Fitting a nanobody to a DUF4892 domain-containing protein

The surface this nanobody covers is a helical stretch where leucines and a tyrosine lie among charged residues, bordered by loops rich in proline and arginine. It belongs to a DUF4892 domain-containing protein from Alphaproteobacteria. All structures and effects described here come from computational assessment of the interface, not from experiment.

The target sequence is: MLLLVLFGAAQAMAASPPRLLSDLDIPLMPGFVEEGDSRVVFDTPQGRIIEVRAMGQQNRQKTLDYYRLLLPSLGWRRIADKSADCGAFCLMARREAEILKLTVTEIKQPRHKTLIYFSVNPE

The starting nanobody sequence is: QLQLVESGGGLVQAGGSLRLSCTASGSVYSIGWFRQGPGKEREFVASIEVKGPRTYYVDSVKGRFTISRDNAKNTLYLQMNSLKSEDTAVYYCAALHKMYENSYLHWGKGTRVTVSS

Computed backbone of the complex, before any changes:
């Protein structure tokens, strides 16, 4: 394992580091990139509002499952969504005073794309 | 390469119990159970925090299923009680493995659970 990590580290350094969404410290799933000009940041008296979109080719369910496993490891505690706004391909989580809503959408035409919408709002 | 090996699936009557196991061949930092029933999409079942005590469950299994982990054996368990026919599925262990700065999602090959009624 250590030998694989050392060789993998050299290759991983050359391949690409993980991309982080600006301001959120949430890694993008491999194969996704932040969509240019999609990021919106507002500072309010109650806290910040951040919206950003990412695009990739992974299927919608695999994308959601990735973040279901990832977010708790980053301190995001998953919470139940009591509203009608968070459907089958949506995830809600809390960290400190912030609420994250993550929505995954597939677009099949003209070409297949998977979109991740990240929305952070104050509690 | 990370390997995830599930075991413990089988045929059981409604109301019965099974315990699933998933053994990882290397270090993982996030791990959970998913399932895919006949004609359905794969769905989240349960996960457990690696560094903390918190567990998470899909609503349909709360109170019936218990996830746990034995760090010494690098093994994840799913205790399934009060099984219903709708629990029939192939159950998959899934884990995040960190290699350098990237997190990679790995899936086991699955173990079949059939609940007859």
């Amino acid at each position: 394992m250590l030998l694989l990590v050392l060789f993998g580290a050299a290759q991983a350094m050359a391949a690409s580091p993980p991309r982080l969404l600006s301001d959120l410290d949430i890694p993008l799933m491999p194969g996704f990139v932040e969509e240019g000009d999609s990021r919106v940041v507002f500072d309010t008296p109650q806290g910040r509002i951040i919206e950003v979109r990412a695009m990739g080719q992974q299927n919608r369910q695999k994308t959601l499952d990735y973040y279901r496993l990832l977010l708790p490891s980053l301190g995001w505690r998953r919470i139940a969504d009591k509203s009608a706004d968070c459907g089958a391909f949506c995830l809600m989580a809390r960290r400190e005073a912030e609420i994250l809503k993550l929505t995954v959408t597939e677009i099949k035409q003209p070409r297949h794309k998977t979109l991740i919408y990240f929305s952070v709002n104050p509690e | 390469q990370l390997q995830l090996v599930e075991s413990g699936g089988g045929l059981v009557q409604a109301g019965g119990s099974l315990r699933l196991s998933c053994t990882a061949s290397g270090s993982v930092y996030s791990i959970g159970w998913f399932r895919q029933g006949p004609g359905k999409e794969r769905e989240f079942v349960a996960s457990i925090e690696v560094k903390g005590p918190r567990t998470y469950y899909v609503d349909s299994v709360k109170g019936r299923f218990t996830i746990s982990r034995d760090n010494a054996k690098n093994t994840l368990y799913l205790q399934m009680n009060s099984l219903k026919s709708e629990d029939t599925a192939v159950y998959y262990c899934a884990a995040l493995h960190k290699m350098y700065e990237n997190s990679y999602l790995h899936w086991g090959k699955g173990t079949r659970v059939t609940v007859s009624s």

Each step mutates the best design so far, called the reference, and is judged against it. The starting nanobody is the first reference.

What happens with Y100W+Y104L, which replaces two tyrosines in the binder's third binding loop, CDR3? The variant scores below the reference. Binder Tyr100 only grazes target Met13, while binder Tyr104 rests against target Pro30. Aromatic rings pair well with proline, so losing that ring may matter, but the variant has no reliable pose and the two mutations cannot be separated.

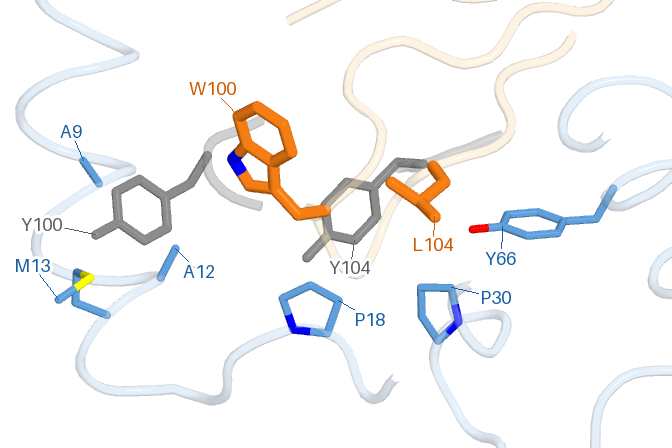
Y100W+Y104L is overlaid on the reference pose near target Met13 and Pro30, with old side chains in gray, new ones in orange and target residues in blue. Only one of the repeated predictions is pictured each time, with dashes for its possible hydrogen bonds; the text goes by what most predictions agree on, which may be fewer bonds.

How does Y29R+Y100P fare? Predicted affinity is far lower. Binder Tyr29, in the first binding loop, lies against target Ser73. Arginine brings a charge to that spot and proline restricts the CDR3 backbone. Either could be responsible, and the variant cannot be placed with confidence.

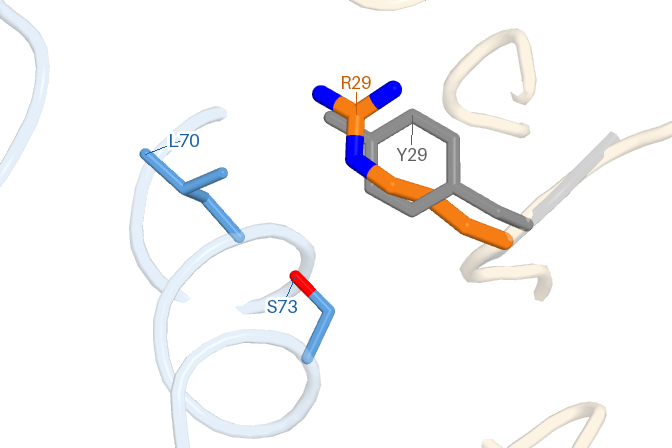
Y29R is overlaid on the reference pose beside target Leu70 and Ser73.

What if two small polar residues become hydrophobic, as in S30I+N102V? The pair is predicted to diminish binding. Binder Ser30 touches target Leu69 and hydrogen-bonds to its backbone, and binder Asn102 meets target Pro18. The new contacts are uncertain, but an isoleucine side chain cannot make that hydrogen bond, which may be part of the cost.

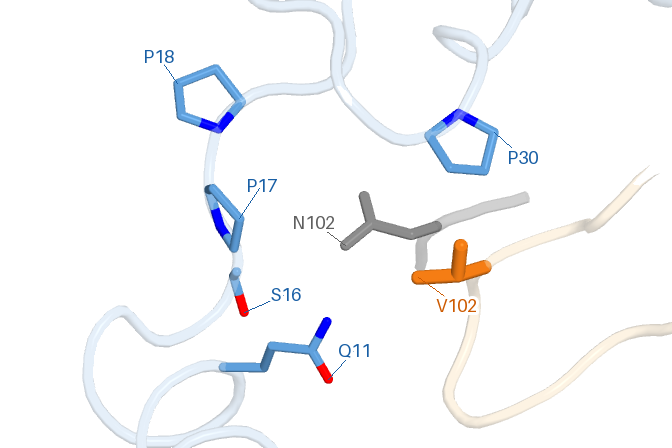
N102V is shown with target Pro17, Pro18 and Pro30.

What does a charge reversal, E49K, do in the binder's second binding loop? It is predicted to be severely damaging. Binder Glu49 only brushes target Pro72, and the lysine variant finds no convincing pose. Repulsion from the target's arginines is conceivable, but that faint contact does not explain the loss.

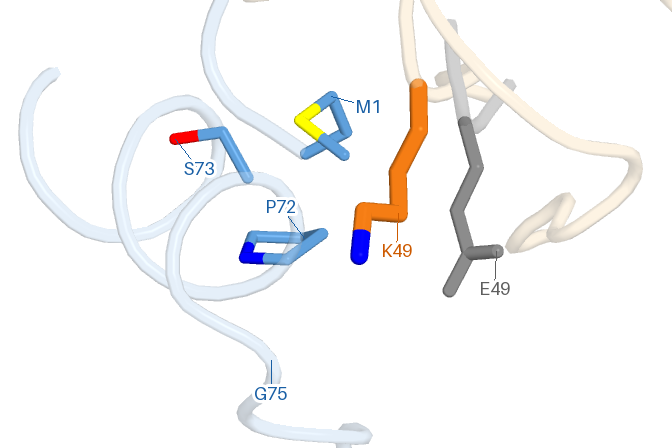
E49K is shown with target Pro72, Ser73 and Gly75.

And removing a CDR3 side chain altogether, with E101G? This scores far below the reference. Binder Glu101 makes only glancing contact with target Pro17 and Pro18, and the variant's placement is unresolved. The contacts offer no clear reason.

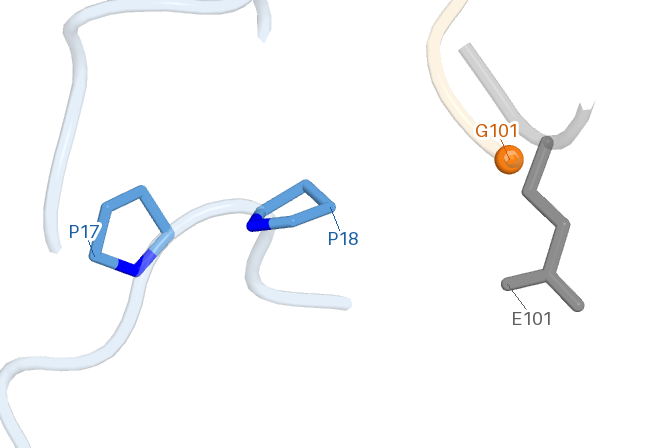
E101G is shown beside target Pro17 and Pro18.

How do A95S+Y104R, toward opposite ends of CDR3, work together? They give a much poorer predicted binder. Binder Ala95 just reaches target Leu69, and binder Tyr104 covers target Pro30. Both mutations put more polar groups by nonpolar surface, a plausible penalty, though there is no dependable pose to confirm it.

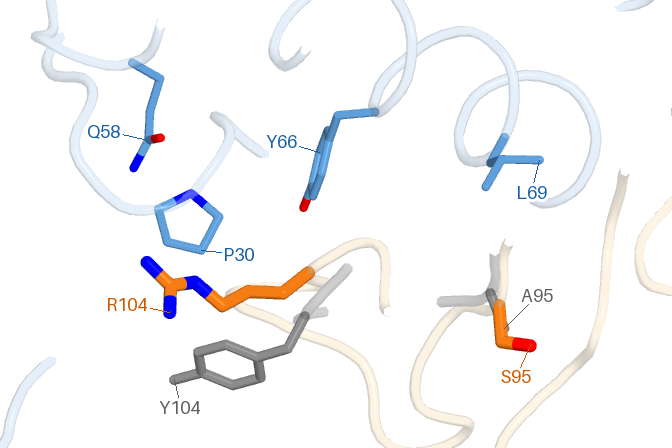
A95S+Y104R is overlaid on the reference pose near target Pro30, Tyr66 and Leu69.

What about E49Q, which keeps the shape of glutamate and drops its charge? Predicted affinity is again far lower. The light touch on target Pro72 gives way to an uncertain pose. Since neutral glutamine also does badly, added positive charge cannot be the whole story for lysine. The acid itself may matter, for reasons the contacts do not reveal.

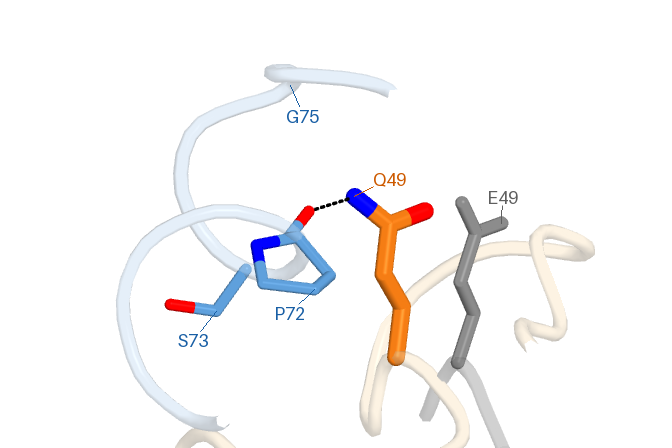
E49Q is shown with target Pro72, Ser73 and Gly75.

Where does S30L+Y56D land? It lands below the reference. Binder Tyr56 leans on target Pro72 and Arg78. Aspartate might seem a natural partner for arginine, but it gives up the ring, while leucine gives up the hydrogen-bonding hydroxyl of binder Ser30. No trustworthy pose shows what replaces either contact.

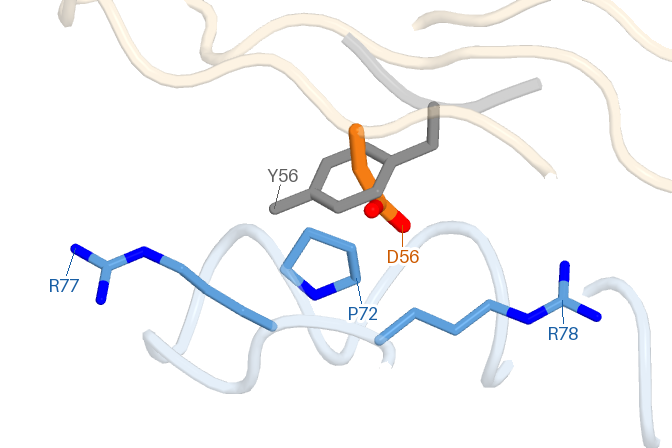
Y56D is shown with target Pro72, Arg77 and Arg78.

How does the single mutation S30K behave? It is predicted to diminish binding sharply. Binder Ser30 sits close enough to the target helix to bond with the backbone of Leu69, so a long, charged lysine probably lacks room. The variant has no well-defined position on the target.

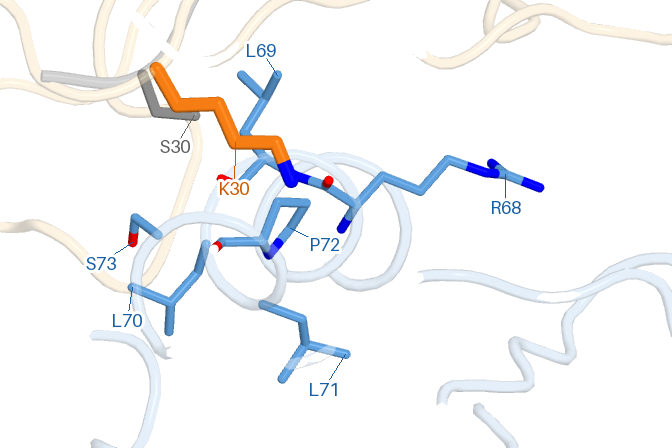
S30K is overlaid on the reference pose along target Arg68 to Ser73.

What comes of a larger aromatic ring, through Y56W? The result is a poorer predicted binder. The tyrosine's fit against target Pro72 and Arg78 has no reliable counterpart in the variant. Aromatic character alone appears insufficient, and tyrosine's size or hydroxyl may count.

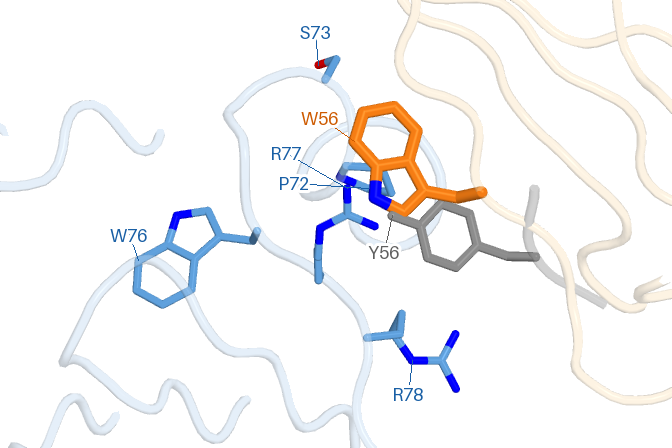
Y56W is shown with target Pro72, Trp76, Arg77 and Arg78.

What is the effect of S30N+I31V? Predicted affinity is lower. Asparagine can form hydrogen bonds but is bulkier than the serine beside target Leu69, and valine shortens binder Ile31, which scarcely reaches that same leucine. The pose is uncertain, though the result agrees with a preference for a small residue at binder position 30.

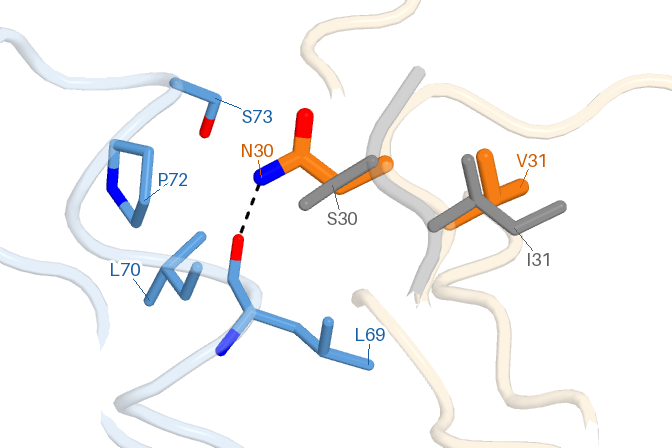
S30N+I31V is shown with target Leu69, Leu70, Pro72 and Ser73.

Suppose CDR3 takes two adjacent glycines, Y100G+E101G: what follows? The change is predicted to be highly damaging. The original side chains only skim target Met13, Pro17 and Pro18, so lost contact seems too small a cause. Extra loop flexibility may be why no settled pose emerges.

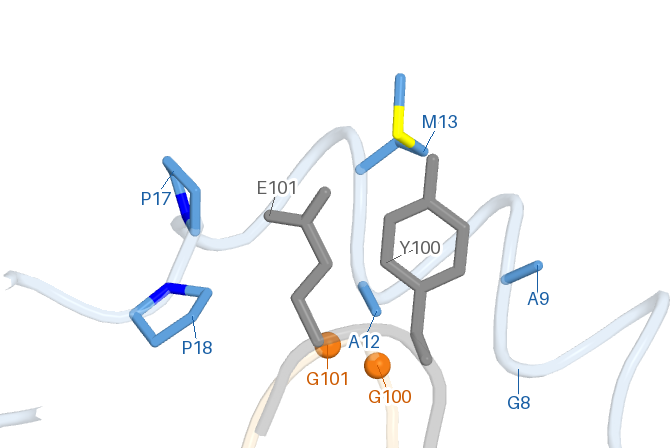
Y100G+E101G is overlaid on the reference pose near target Met13, Pro17 and Pro18.

How does the interface respond to the larger side chains of S47M+L105Y? The variant scores far below the reference. Binder Ser47 hydrogen-bonds to target Arg78, and binder Leu105 sits against target Tyr66. Methionine removes a hydroxyl and tyrosine adds bulk by the helix, but without a credible pose neither can be singled out.

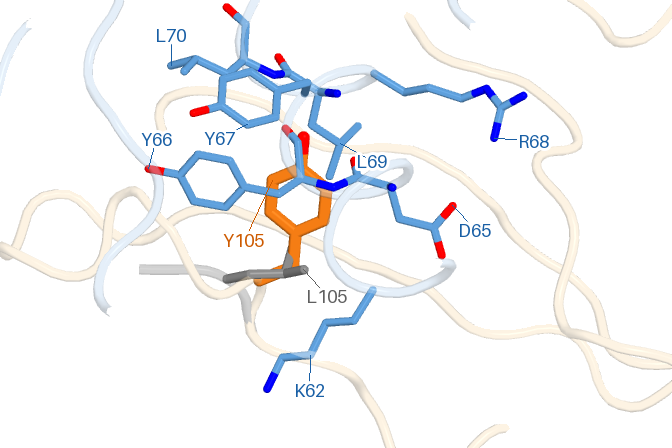
L105Y is overlaid on the reference pose near target Asp65, Tyr66 and Leu69.

What does S103L, a polar-to-hydrophobic swap in CDR3, bring? It is predicted to boost binding greatly, and it becomes the reference. Binder Ser103 uses its backbone to hydrogen-bond with target Tyr66. Leucine keeps that bond and adds contact with target Pro18 and Pro27, probably filling a nonpolar space that serine leaves open. Elsewhere, binder Tyr29 gains contact with target Leu74, and binder Phe44 parts from target Arg78. When a hydrogen bond runs through the binder's backbone, the side chain can be free to do another job.

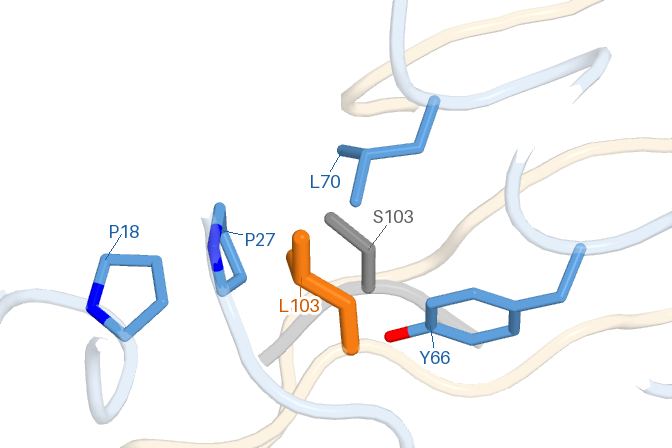
S103L is shown among target Pro18, Pro27, Tyr66 and Leu70.

With Leu103 in the binder, how does L105F compare? It scores below the new reference. Leucine contacts target Tyr66, whereas phenylalanine also reaches target Asp65 and Leu69. Touching more residues need not mean fitting better, and these contacts do not account for the decline.

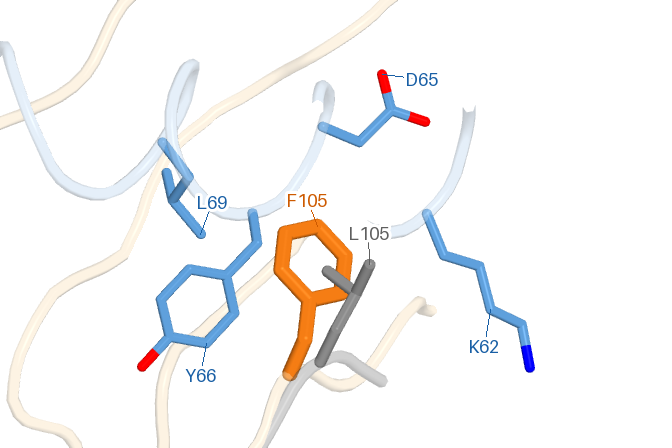
L105F is shown with target Lys62, Asp65, Tyr66 and Leu69.

What happens when G32M+E101W adds bulk at two sites? Predicted affinity is much lower. In the current reference, binder Glu101 forms both a salt bridge and a backbone-to-backbone hydrogen bond with target Arg19, while binder Gly32 lies just within reach of target Leu69. Tryptophan cannot keep the salt bridge and methionine may crowd the helix, although the variant's pose is too uncertain to tell.

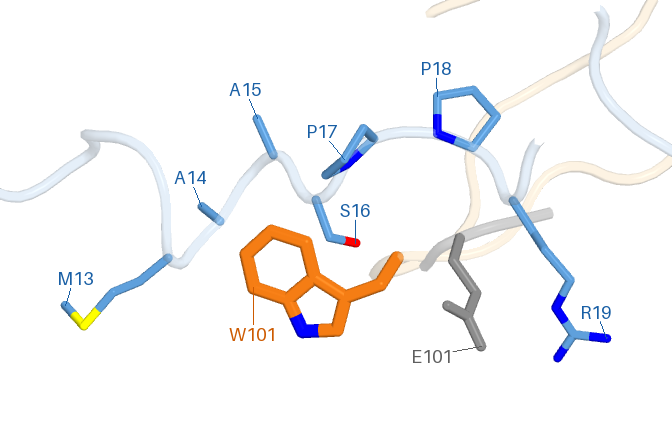
E101W is overlaid on the reference pose near target Pro17, Pro18 and Arg19.

And if K98L+E101G takes two charges out of CDR3? The pair is predicted to be advantageous and is carried forward into the reference. Binder Leu98 gives up the lysine's hydrogen bond to the backbone of target Ser16 but stays against target Pro17 and Pro18, which plausibly suit a nonpolar neighbor. Binder Gly101 loses the salt bridge to target Arg19 yet keeps the backbone bond. New hydrogen bonds join the backbone of binder Tyr100 to target Arg19, and binder Ser30 to target Ser73.

Recall that E101G alone scores far below the starting design. Here it has Leu98 and Leu103 for company, so its effect may depend on the surrounding loop. Neither mutation in this step can take the credit alone.

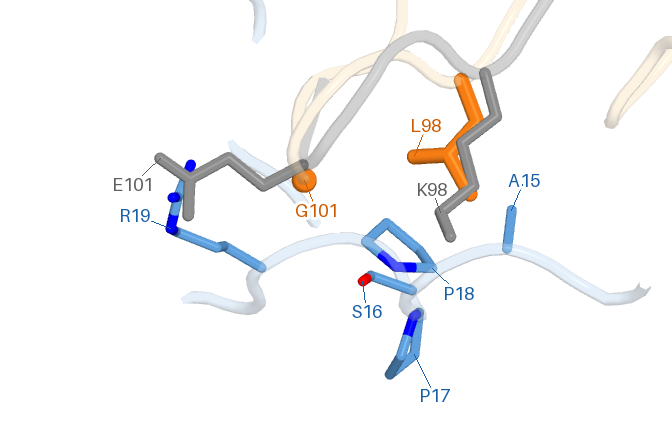
K98L+E101G is shown with target Ser16, Pro17, Pro18 and Arg19.

How does L105F fare in this revised loop? It is predicted to be tolerated, scoring about level with the reference, which stays unchanged. The ring keeps the contact with target Tyr66 and extends to target Lys62 and Asp65, while binder Trp107 loses its contact with that aspartate. Binder Tyr29 and Ser30 gain hydrogen bonds to target Ser73 and Leu69 respectively, and binder Arg54 meets target Arg77. The gains and losses may simply cancel.

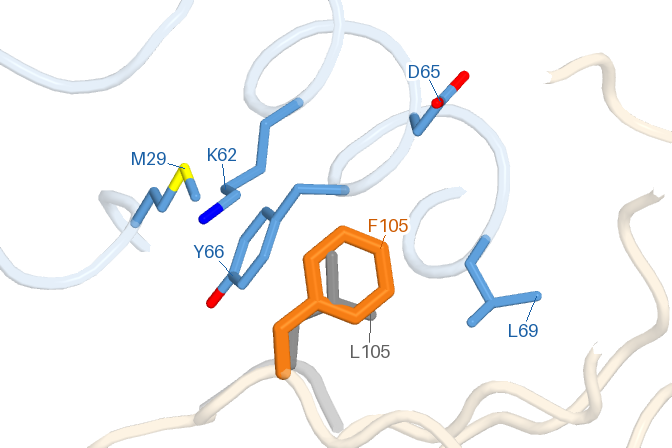
L105F is shown with target Met29, Lys62, Asp65, Tyr66 and Leu69.

What does it do alongside a longer amide, in N102Q+L105F? Predicted affinity is essentially unchanged, and the reference stands. Binder Asn102 now touches target Pro30, and glutamine adds target Arg19. Binder Phe105 spreads from target Tyr66 to Lys62, Asp65 and Leu69. The same hydrogen bonds appear at binder Tyr29 and Ser30, and binder Phe44 regains target Arg78, but binder Trp107 again leaves target Asp65. The wider contact brings no net benefit.

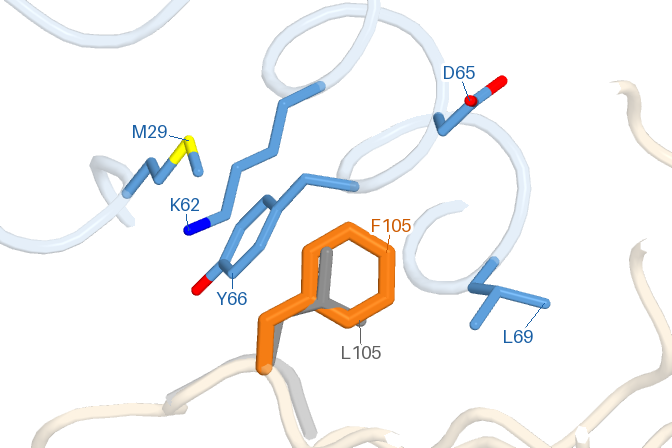
L105F is shown beside target Lys62, Asp65, Tyr66 and Leu69.

The best design overall is therefore K98L+E101G+L103 in its loop, that is, the starting nanobody with S103L followed by K98L+E101G. It is a far better predicted binder than the start, with a confidently modelled interface.

Its sequence is: QLQLVESGGGLVQAGGSLRLSCTASGSVYSIGWFRQGPGKEREFVASIEVKGPRTYYVDSVKGRFTISRDNAKNTLYLQMNSLKSEDTAVYYCAALHLMYGNLYLHWGKGTRVTVSS

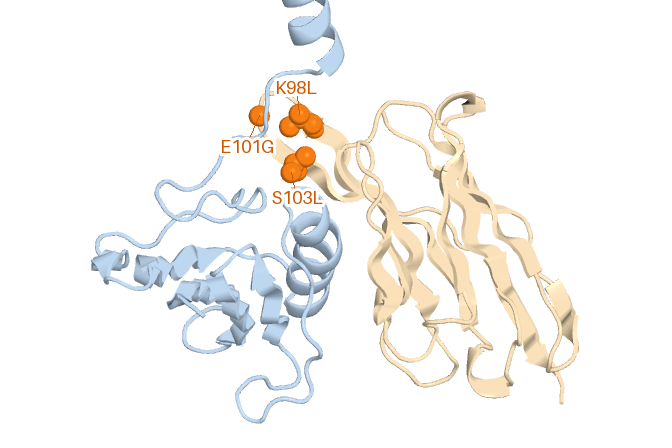
The whole final complex is shown with the target in pale blue, the binder in pale orange and the side chains that differ from the start as orange spheres.

So what does this target want from a binder? The predictions favor nonpolar side chains against its prolines, most clearly leucine at binder position 103, which reaches target Pro18 and Pro27 while its backbone bonds to target Tyr66. With that leucine present, they also favor binder Leu98 and Gly101 as a pair, with the loop backbone bonding to target Arg19. The target's helical stretch is covered by binder Tyr29, Phe34, Phe44, Leu96, Leu105 and Trp107, and binder Arg42 forms a salt bridge with target Asp65, although most of these positions are untested by mutation.

On the binder, the predictions also favor keeping a small serine at 30, glutamate at 49, tyrosine at 56 and, less certainly, tyrosine at 104 against target Pro30. They disfavor larger residues at 30, loss of the acid at 49 and glycine at 101 in the otherwise unchanged starting loop, and they show no advantage in replacing leucine at 105 with a ring.